# Substitutions in a minibinder against a Bdellovibrionota M48 peptidase

Target, a peptidase M48 domain-containing protein from Bdellovibrionota (possibly a single domain): MWISTTAKMSNNMTEERFNAVIDKVVKVYEPIISSMGANLKVSRKWEDGTVNAYASRSGSTWNVAMFGGLARHKAITEDGFALVVCHEIGHHIGGAPKKSTWFGTTWATNEGQADYFATLKCLRKAFRNENNAAIVKAMDVPAEVVNKCAEQFSEEADQLLCQRGSMAGLSTAKLFQDLRSSSKEPSFSTPDTKVVSRTDHNHPAYQCRLDTYFAGATCEINDSIDVDNEDEAVGVCYRDSGDTEGVRPLCWFKPEN

Starting minibinder, 63 residues: MKLDLSDNVSLEQKDDEEPQVIIRFPAGDDDDDDIDDELKKKIKKYVDDFVKKGGKLILVFEI

Here is the predicted structure of the unmutated complex.
């Protein structure tokens, strides 16, 4: 799919907003990645109509590439775009599980975990000091999301971050729905019923991705507690630690035990 | 120079630079790999040998 800068049926994204969203996330994570001994390099491909993004590494240079075609997609809000930036950074620092492929285990956090990291840690940090009350008030947040966020967080500021992150997830899930040419709308009320027998390291189905974003947003673990590169139970909500809410969905995740 | 070993695996070399193998993990929730198992084994062996000899491996993870 290709969405040019002149596509009038795209969203209201501008190059200024594209760069401002990237800056918001990079300000949080550039110092953190630098402290790990790496160089975060962000390629800002506004003119490129490609509907994609990616992460890669070349030595100590940790790359993230963001394409204007993705940012201009009709389903992508500014917050949905921020989530995609967070996902790509999540491949570098999103913790366990690491992606295992037919080539072996890689340096990268797997797809489902990068999605979970995006709402659990990244968006909370990136959005924390903004006027979230005003921002969320302008949204049409489903009552189910409002209620779950109120159950999981006692402080209004955290409830608003939970709602905002969940709605960013809905934007991104609708992008994947469109890329699959599906007429079935992703919903917080229709979780993916798939149960894997082993962790799926590939891209989950778009409903499962929404379930993963929602789980990250509703997990009560403080975003100051880091994830771990080897232990999938650290810094997260985890079933064997007694958590029943905000856990990684069984549609891609199988706890090791 | 660019040589495609499969749709998502390539060997690339720019003038006077070291060669590198690039493995792409493409976007989308349709991760069906249409590469047959025999070809997968051959590519894996090539990549493992390439890296064992000090070759540069680049992994690309798409949204």
């Amino acid at each position: 799919m290709w969405i040019s800068t002149t596509a009038k049926m795209s969203n209201n994204m501008t190059e200024e907003r594209f760069n401002a969203v990237i800056d918001k996330v990079v300000k949080v994570y550039e110092p953190i990645i630098s402290s790990m001994g790496a160089n975060l390099k962000v390629s800002r491909k506004w003119e490129d109509g490609t509907v994609n993004a990616y992460a890669s590494r070349s030595g100590s240079t940790w790359n993230v590439a963001m394409f204007g075609g993705l940012a201009r997609h009709k389903a992508i809000t500014e917050d949905g775009f921020a989530l995609v930036v967070c996902h790509e950074i999540g491949h570098h620092i999103g913790g366990a599980p690491k992606k295992s492929t037919w080539f072996g285990t890689t340096w990268a956090t797997n797809e489902g975990q990068a999605d979970y990291f995006a709402t659990l840690k990244c968006l909370r940090k990136a959005f924390r000091n903004e006027n979230n009350a005003a921002i969320v008030k302008a949204m049409d947040v489903p009552a189910e999301v409002v209620n779950k966020c109120a159950e999981q967080f006692s402080e209004e500021a955290d409830q608003l971050l939970c709602q905002r992150g969940s709605m960013a997830g809905l934007s991104t899930a609708k992008l994947f729905q469109d890329l699959r040419s599906s007429s079935k709308e992703p919903s917080f009320s229709t979780p993916d019923t798939k149960v894997v027998s082993r962790t799926d390291h590939n891209h989950p189905a778009y409903q499962c991705r929404l379930d993963t974003y929602f789980a990250g947003a509703t997990c009560e673990i403080n975003d100051s507690i880091d994830v771990d590169n080897e232990d999938e139970a650290v810094g997260v909500c985890y079933r064997d630690s007694g958590d029943t809410e905000g856990v990684r969905p069984l549609c891609w995740f199988k706890p090791e035990n | 120079m660019k040589l495609d070993l499969s749709d998502n695996v390539s060997l690339e070399q720019k003038d006077d630079e070291e060669p590198q193998v690039i493995i792409r993990f493409p976007a989308g929730d349709d991760d069906d790999d249409d590469i047959d198992d025999e070809l997968k084994k051959k590519i894996k062996k090539y990549v493992d040998d390439f890296v064992k000899k000090g070759g540069k491996l680049i992994l690309v993870f798409e949204i």

The binder's last strand paired with the target strand carrying Ala53 and Ala55. Binder Phe61 lay against target His91 and Trp107, while the terminal Ile63 reached target Val84 and Phe176. An acidic binder loop faced target Arg180 and Asn202 through Ala205, and the binder's helix met target Trp102 and Phe103.

All structures and binding outcomes here were computed, not measured. Each candidate was made from the running best, initially the starting design.

## 1. Asp30Glu/Glu62Asp

Binder Asp30 grazed target Arg180, and Glu62 hydrogen-bonded to target Asn52. The binder with Asp30Glu/Glu62Asp was predicted to bind less avidly than the running best.

Glu30 found no steady partner. Asp62 still touched target Asn52 but lacked the hydrogen bond, a loss that may have contributed.

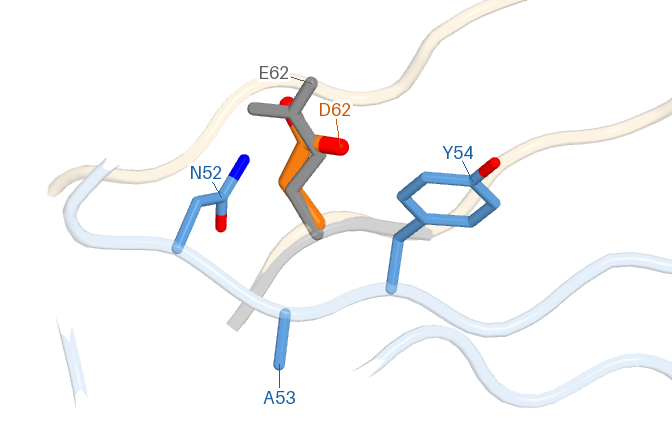
Glu62Asp beside target Asn52, Ala53 and Tyr54, with the old side chain gray, the new one orange and target residues blue. Here and below, any dashes link polar atoms that lie close in one sampled model; the discussion ignores those that don't recur across predictions.

## 2. Asp31Leu/Glu62Leu

Binder Asp31 rested on target Asn202, and Glu62 held its hydrogen bond to target Asn52. Note on Asp31Leu/Glu62Leu: predicted binding went down.

Leu31 made no lasting contact. Leu62 lay against target Asn52 and Tyr54, but its side chain could not hydrogen-bond, and binder Asp29 lost its salt bridge to target Arg180. Hydrocarbon seemed a poor replacement for these polar groups.

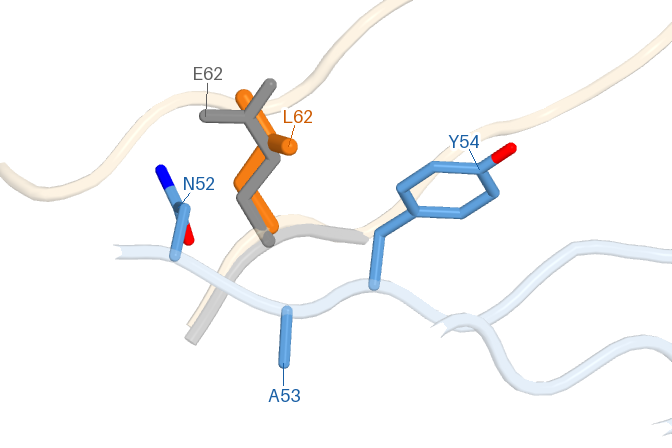
Glu62Leu beside target Asn52, Ala53 and Tyr54.

## 3. Asp33Met/Lys44Phe

Binder Asp33 brushed target Trp102, and Lys44, in the helix, leaned on target Phe103. With Asp33Met/Lys44Phe, modelled binding fell.

Both new residues kept the old partners. Target Phe103 gained binder Phe25 and Leu59 as neighbors but lost Ile43 and Val47, so the extra hydrophobic surface apparently just redistributed the packing.

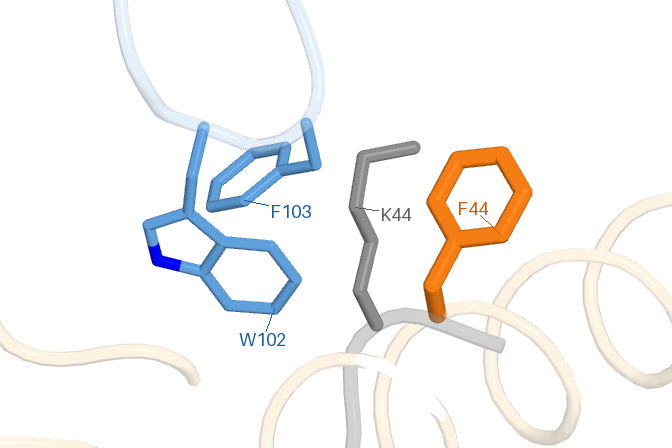
Lys44Phe beside target Trp102 and Phe103.

## 4. Lys40Arg/Phe61Ala

Binder Lys40, in the helix, touched target Trp102, while Phe61 sat among target His91, Lys99, Thr106, Trp107 and Ala108. This candidate was expected to bind far less avidly than the running best.

Arg40 stayed on target Trp102. Ala61 retained the backbone pairing with target Ala55, but of the ring's partners only His91 remained. Emptying that pocket was the likelier cause, although the substitutions were not tested separately.

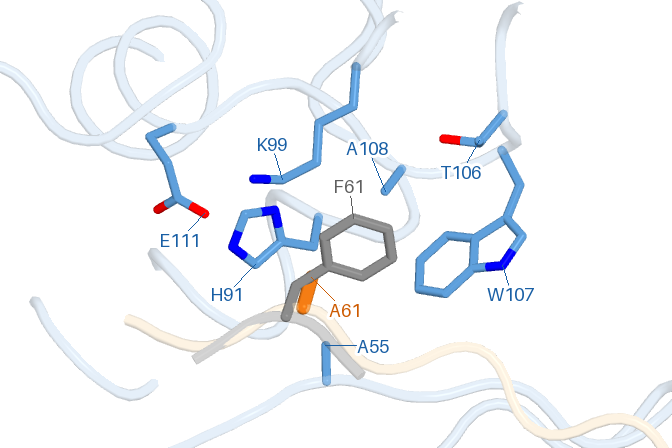
Phe61Ala among target His91, Lys99, Thr106, Trp107 and Ala108.

## 5. Pro26Lys/Glu62Asp

Binder Pro26, in the loop, skimmed target His203, and Glu62 hydrogen-bonded to target Asn52. Note on Pro26Lys/Glu62Asp: predicted binding went up, and this became the running best.

Lys26 hardly touched the target, and Asp62 kept the hydrogen bond this time. Binder Asp30 gained a salt bridge to target Lys194, and the Asp29 backbone bonded to target Arg180. Since Glu62Asp had also appeared in the unfavorable candidate 1, one plausible reading was that removing the rigid proline let the acidic loop settle.

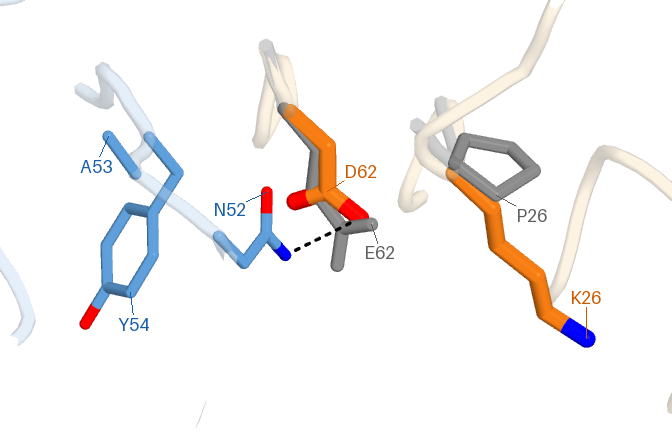
Glu62Asp and Pro26Lys, with target Asn52, Ala53 and Tyr54.

## 6. Lys26Thr/Asp62Met

Binder Lys26 lay at the edge of target His203, and Asp62 hydrogen-bonded to target Asn52. What happened to computed binding was that it went down.

Thr26 made a backbone hydrogen bond to target His203, while Met62 touched target Asn52 and Tyr54 without the side-chain bond. Binder Asp29 also lost contacts with target Arg180, Ala205 and Tyr206. The losses at either site could have outweighed the gains.

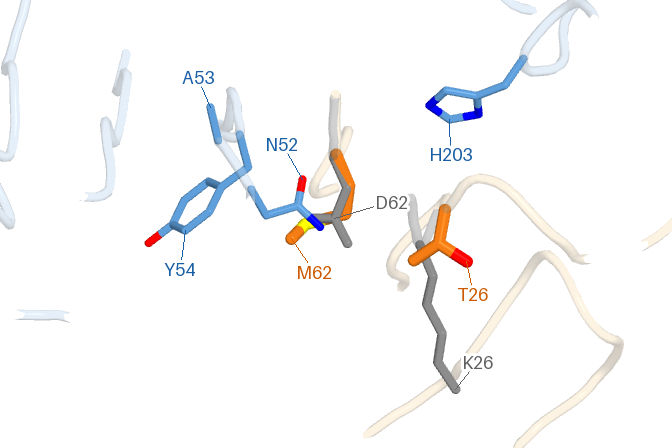
Asp62Met and Lys26Thr, with target Asn52, Tyr54 and His203.

## 7. Asp29Asn/Ile35Tyr

Binder Asp29 formed a salt bridge with target Arg180 and bonded to the backbone of target Tyr206. Ile35, also in a loop, touched target Trp102. The binder with Asp29Asn/Ile35Tyr was predicted to bind less avidly than the running best.

Neither new residue held a steady contact, and binder Asp30 lost its backbone bonds to target His203 and Pro204. Neutral asparagine could not replace the salt bridge, which may have loosened the loop.

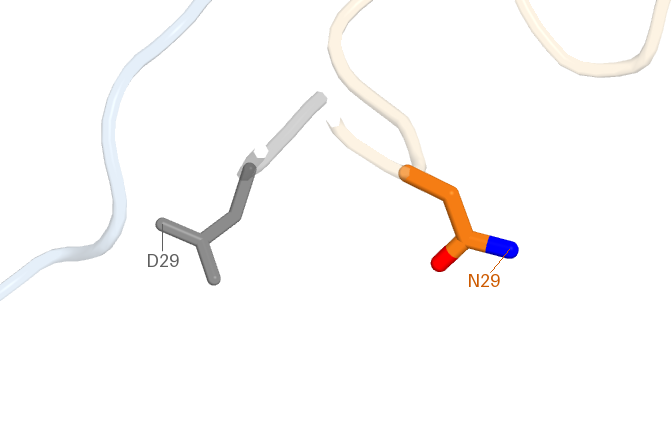
Asp29Asn, with the old binder laid onto the new pose and no target residue near enough to draw.

## 8. Ala27Ile/Ile63Met

Binder Ala27 only just reached target Asn52 and His203, while Ile63 contacted target Asn52, Ala53, Val84, His87 and Phe176. Note on Ala27Ile/Ile63Met: modelled binding went up. Both joined Lys26 and Asp62 in the running best.

Ile27 packed against target Asn52 and Phe176. Met63 exchanged target His87 for Leu70, and its backbone bonded to target Glu88 and Arg209. The longer, unbranched side chain may have suited this largely hydrophobic pocket, but the pair left individual contributions unresolved.

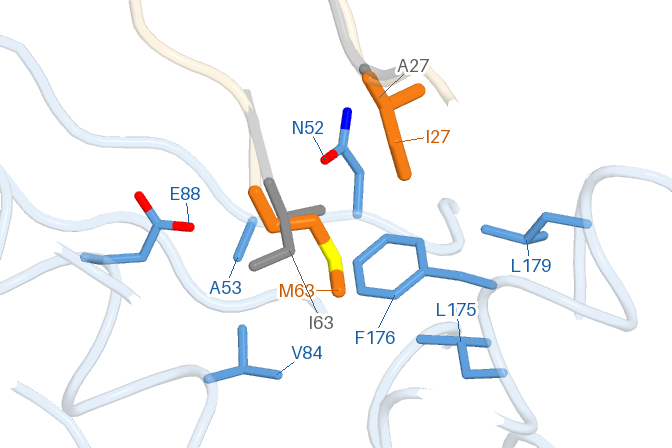
Ile63Met and Ala27Ile, with target Asn52, Val84, Glu88 and Phe176.

## 9. Phe25Trp/Met63Ile

Binder Phe25, on the third strand, lay against target Lys99 and Thr101, and Met63 reached target Leu70, Val84 and Phe176. With Phe25Trp/Met63Ile, predicted binding dropped.

Trp25 kept the same partners despite its extra bulk. Ile63 lacked the contacts with target Leu70, Val84 and Glu88, suggesting a less complete fit in the terminal pocket.

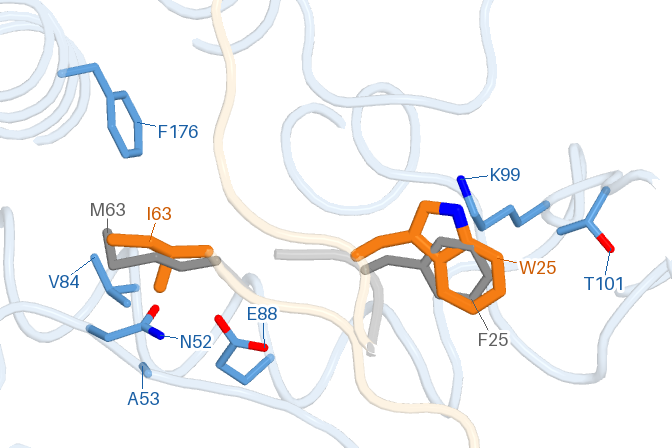
Met63Ile and Phe25Trp, with target Val84, Glu88, Lys99, Thr101 and Phe176.

## 10. Ile27Phe/Met63Ile

Binder Ile27 touched target Asn52 and Phe176, and Met63 occupied the terminal pocket. This candidate was expected to bind less avidly than the running best.

Phe27 spread across target Phe176, Leu179, Arg180 and His203, but binder Asp30 lost its salt bridge to target Lys194. Ile63 reached target Leu70 and Val84 here, though not Glu88, so reach alone could not explain methionine's apparent advantage. The new ring may also have disturbed the loop.

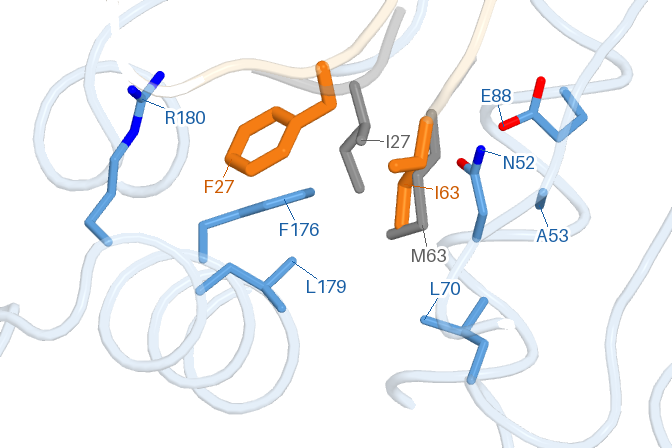
Met63Ile and Ile27Phe, with target Leu70, Phe176, Leu179 and Arg180.

## 11. Asp30Trp/Asp62Ser

Binder Asp30 paired with the charge of target Lys194 and the backbone of target His203 and Pro204. Asp62 bonded to target Asn52. Note on Asp30Trp/Asp62Ser: computed binding went down.

Trp30 merely grazed target Asn202. Ser62 touched target Tyr54 and gained a backbone bond to target His91, but left Asn52. The acids' lost polar interactions probably mattered more than these replacements.

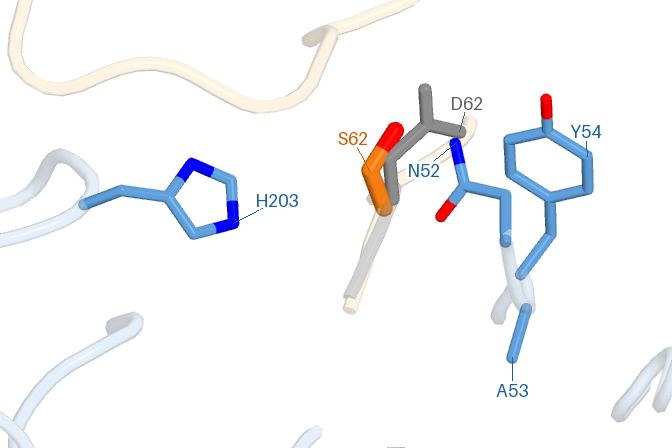
Asp62Ser beside target Asn52, Tyr54 and His203.

## 12. Leu5Phe/Phe25Ile

Binder Leu5, on the first strand, touched target Trp102, and Phe25 covered target Lys99 and Thr101. What happened to predicted binding was that it fell sharply.

Neither replacement kept a stable contact. Binder Ile23 left target Phe103, and Ile27 shifted from target Asn52 and Phe176 to Lys99. Packing against the target's aromatic loop appeared disrupted, and either substitution could have been responsible.

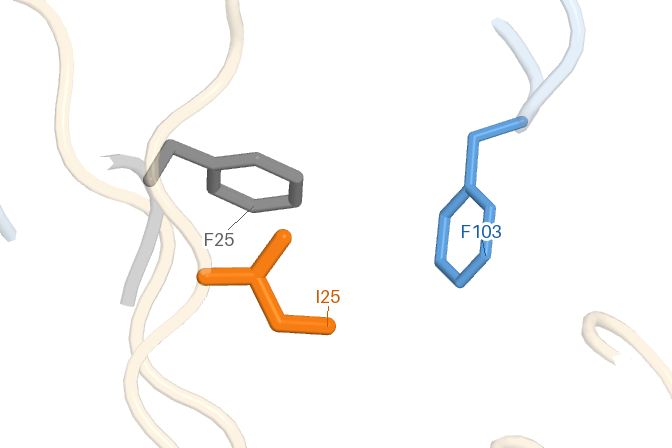
Phe25Ile near target Phe103, with the old binder laid onto the new pose.

## 13. Ile35Trp/Ile58Ser

Binder Ile35 rested on target Trp102, and Ile58, in the last strand, on target Ser58. The binder with Ile35Trp/Ile58Ser was predicted to bind less avidly than the running best.

Trp35 kept the same partner, while the binder's new serine had no consistent one. Reduced packing along the strand may have contributed, as may binder Asp29's lost contacts with target Ala205 and Tyr206.

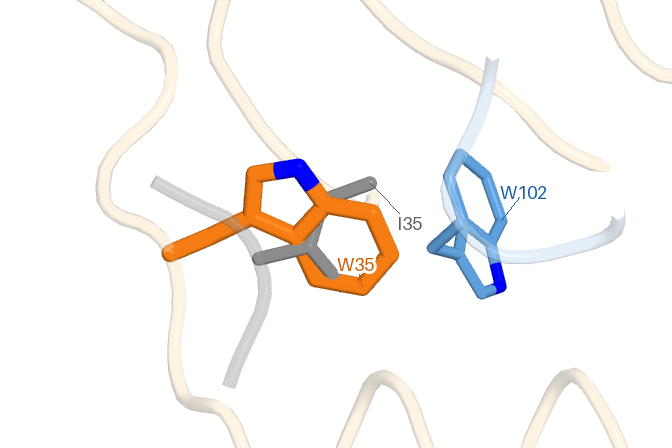
Ile35Trp beside target Trp102.

## 14. Gly28Tyr/Phe61Met

Binder Gly28 lightly touched target His203 and Arg209, and Phe61 filled the pocket beside target Trp107. Note on Gly28Tyr/Phe61Met: modelled binding went down.

Tyr28 reached target Phe176, Leu179 and Arg180, but binder Asp29 lost its salt bridge. Met61 kept target His91, Lys99 and Ala108 while missing Thr106 and Trp107. Methionine seemed only a partial stand-in for the ring.

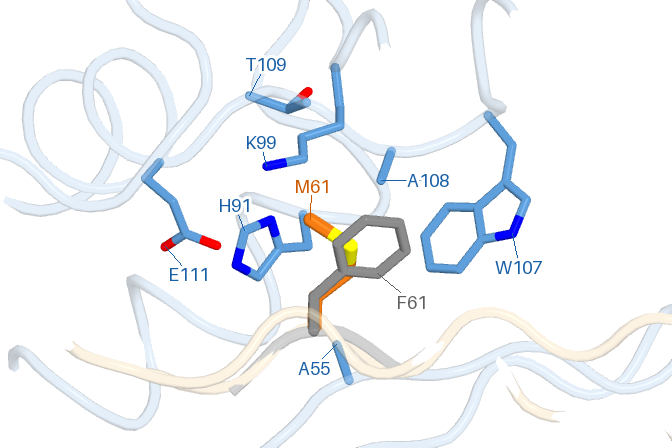
Phe61Met among target His91, Lys99, Trp107 and Ala108.

## 15. Ile27Ala/Asp62Glu

Binder Ile27 lay against target Asn52 and Phe176, and Asp62 hydrogen-bonded to that same asparagine. With Ile27Ala/Asp62Glu, predicted binding stayed about level, and the running best was retained.

Ala27 gave up the packing, while Glu62 preserved the bond. Either acid therefore seemed acceptable, and Met63 looked the likelier source of candidate 8's gain, although these two reversions could have offset each other.

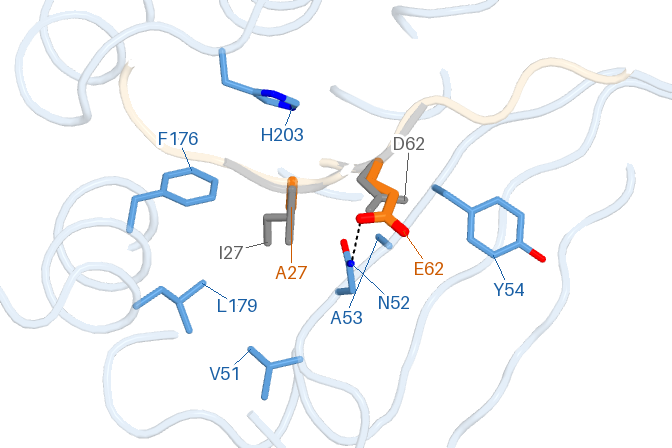
Asp62Glu and Ile27Ala, with target Asn52, Tyr54, Phe176 and His203.

## 16. Phe25Ile/Phe61Arg

Binder Phe25 and Phe61 both touched target Lys99, with Phe61 also against target His91 and Trp107. This candidate was expected to bind far less avidly than the running best.

The binder could not be placed reliably, so no contacts could explain the result. Removing both rings and introducing a positive charge near target Lys99 were plausible liabilities.

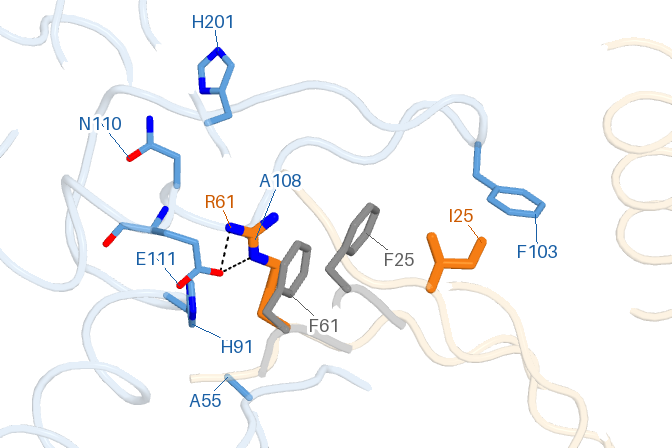
Phe61Arg and Phe25Ile, with target Ala55, His91, Phe103 and Glu111.

## 17. Gly28Leu/Asp62Tyr

Binder Gly28 skirted target His203 and Arg209, and Asp62 bonded to target Asn52. Note on Gly28Leu/Asp62Tyr: predicted binding went down steeply.

Leu28 made a backbone bond to target His203. Tyr62 lay on target Asn52 and Tyr54 without the acid's hydrogen bond, and binder Asp29 and Asp30 lost their bonds to the target backbone. Replacing the flexible glycine may have distorted the loop, compounding the loss at position 62.

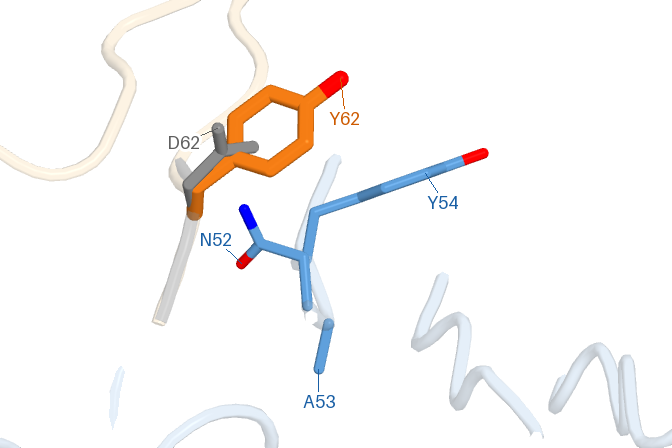
Asp62Tyr beside target Asn52, Ala53 and Tyr54.

## The resulting design and the target's preferences

The best design by predicted binding was candidate 8, carrying Pro26Lys/Ala27Ile/Glu62Asp/Ile63Met: MKLDLSDNVSLEQKDDEEPQVIIRFKIGDDDDDDIDDELKKKIKKYVDDFVKKGGKLILVFDM

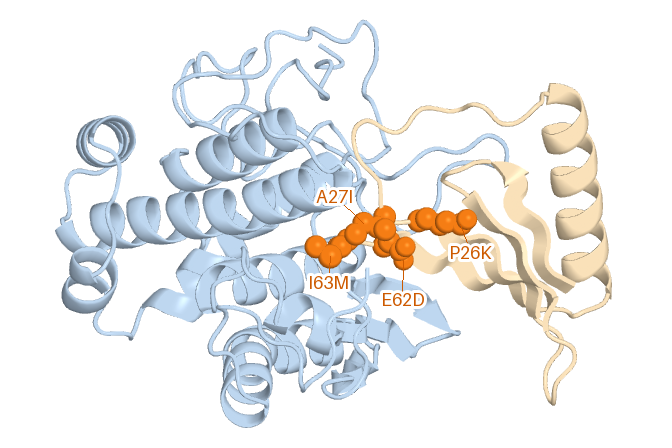
The whole final complex, with the target pale blue, the binder pale orange and side chains that differ from the start as orange spheres.

Because substitutions came in pairs, preferences at single positions remained inferences. The predictions favored a terminal strand paired with target Ala53 and Ala55. Along it, they favored phenylalanine at binder position 61 against target His91 and Trp107, either acid at 62 bonded to target Asn52, and methionine at 63 among target Leu70, Val84 and Phe176.

They also favored binder Phe25 against target Lys99 and Thr101, and a loop with lysine at 26, glycine at 28, and aspartates at 29 and 30 facing target Arg180 and Lys194. Position 27 appeared to accept alanine or isoleucine.

The changes to avoid, by these predictions, were removing the rings at 25 and 61, neutralizing the interface acids, and adding bulky loop residues whose new packing came with lost salt bridges and backbone hydrogen bonds.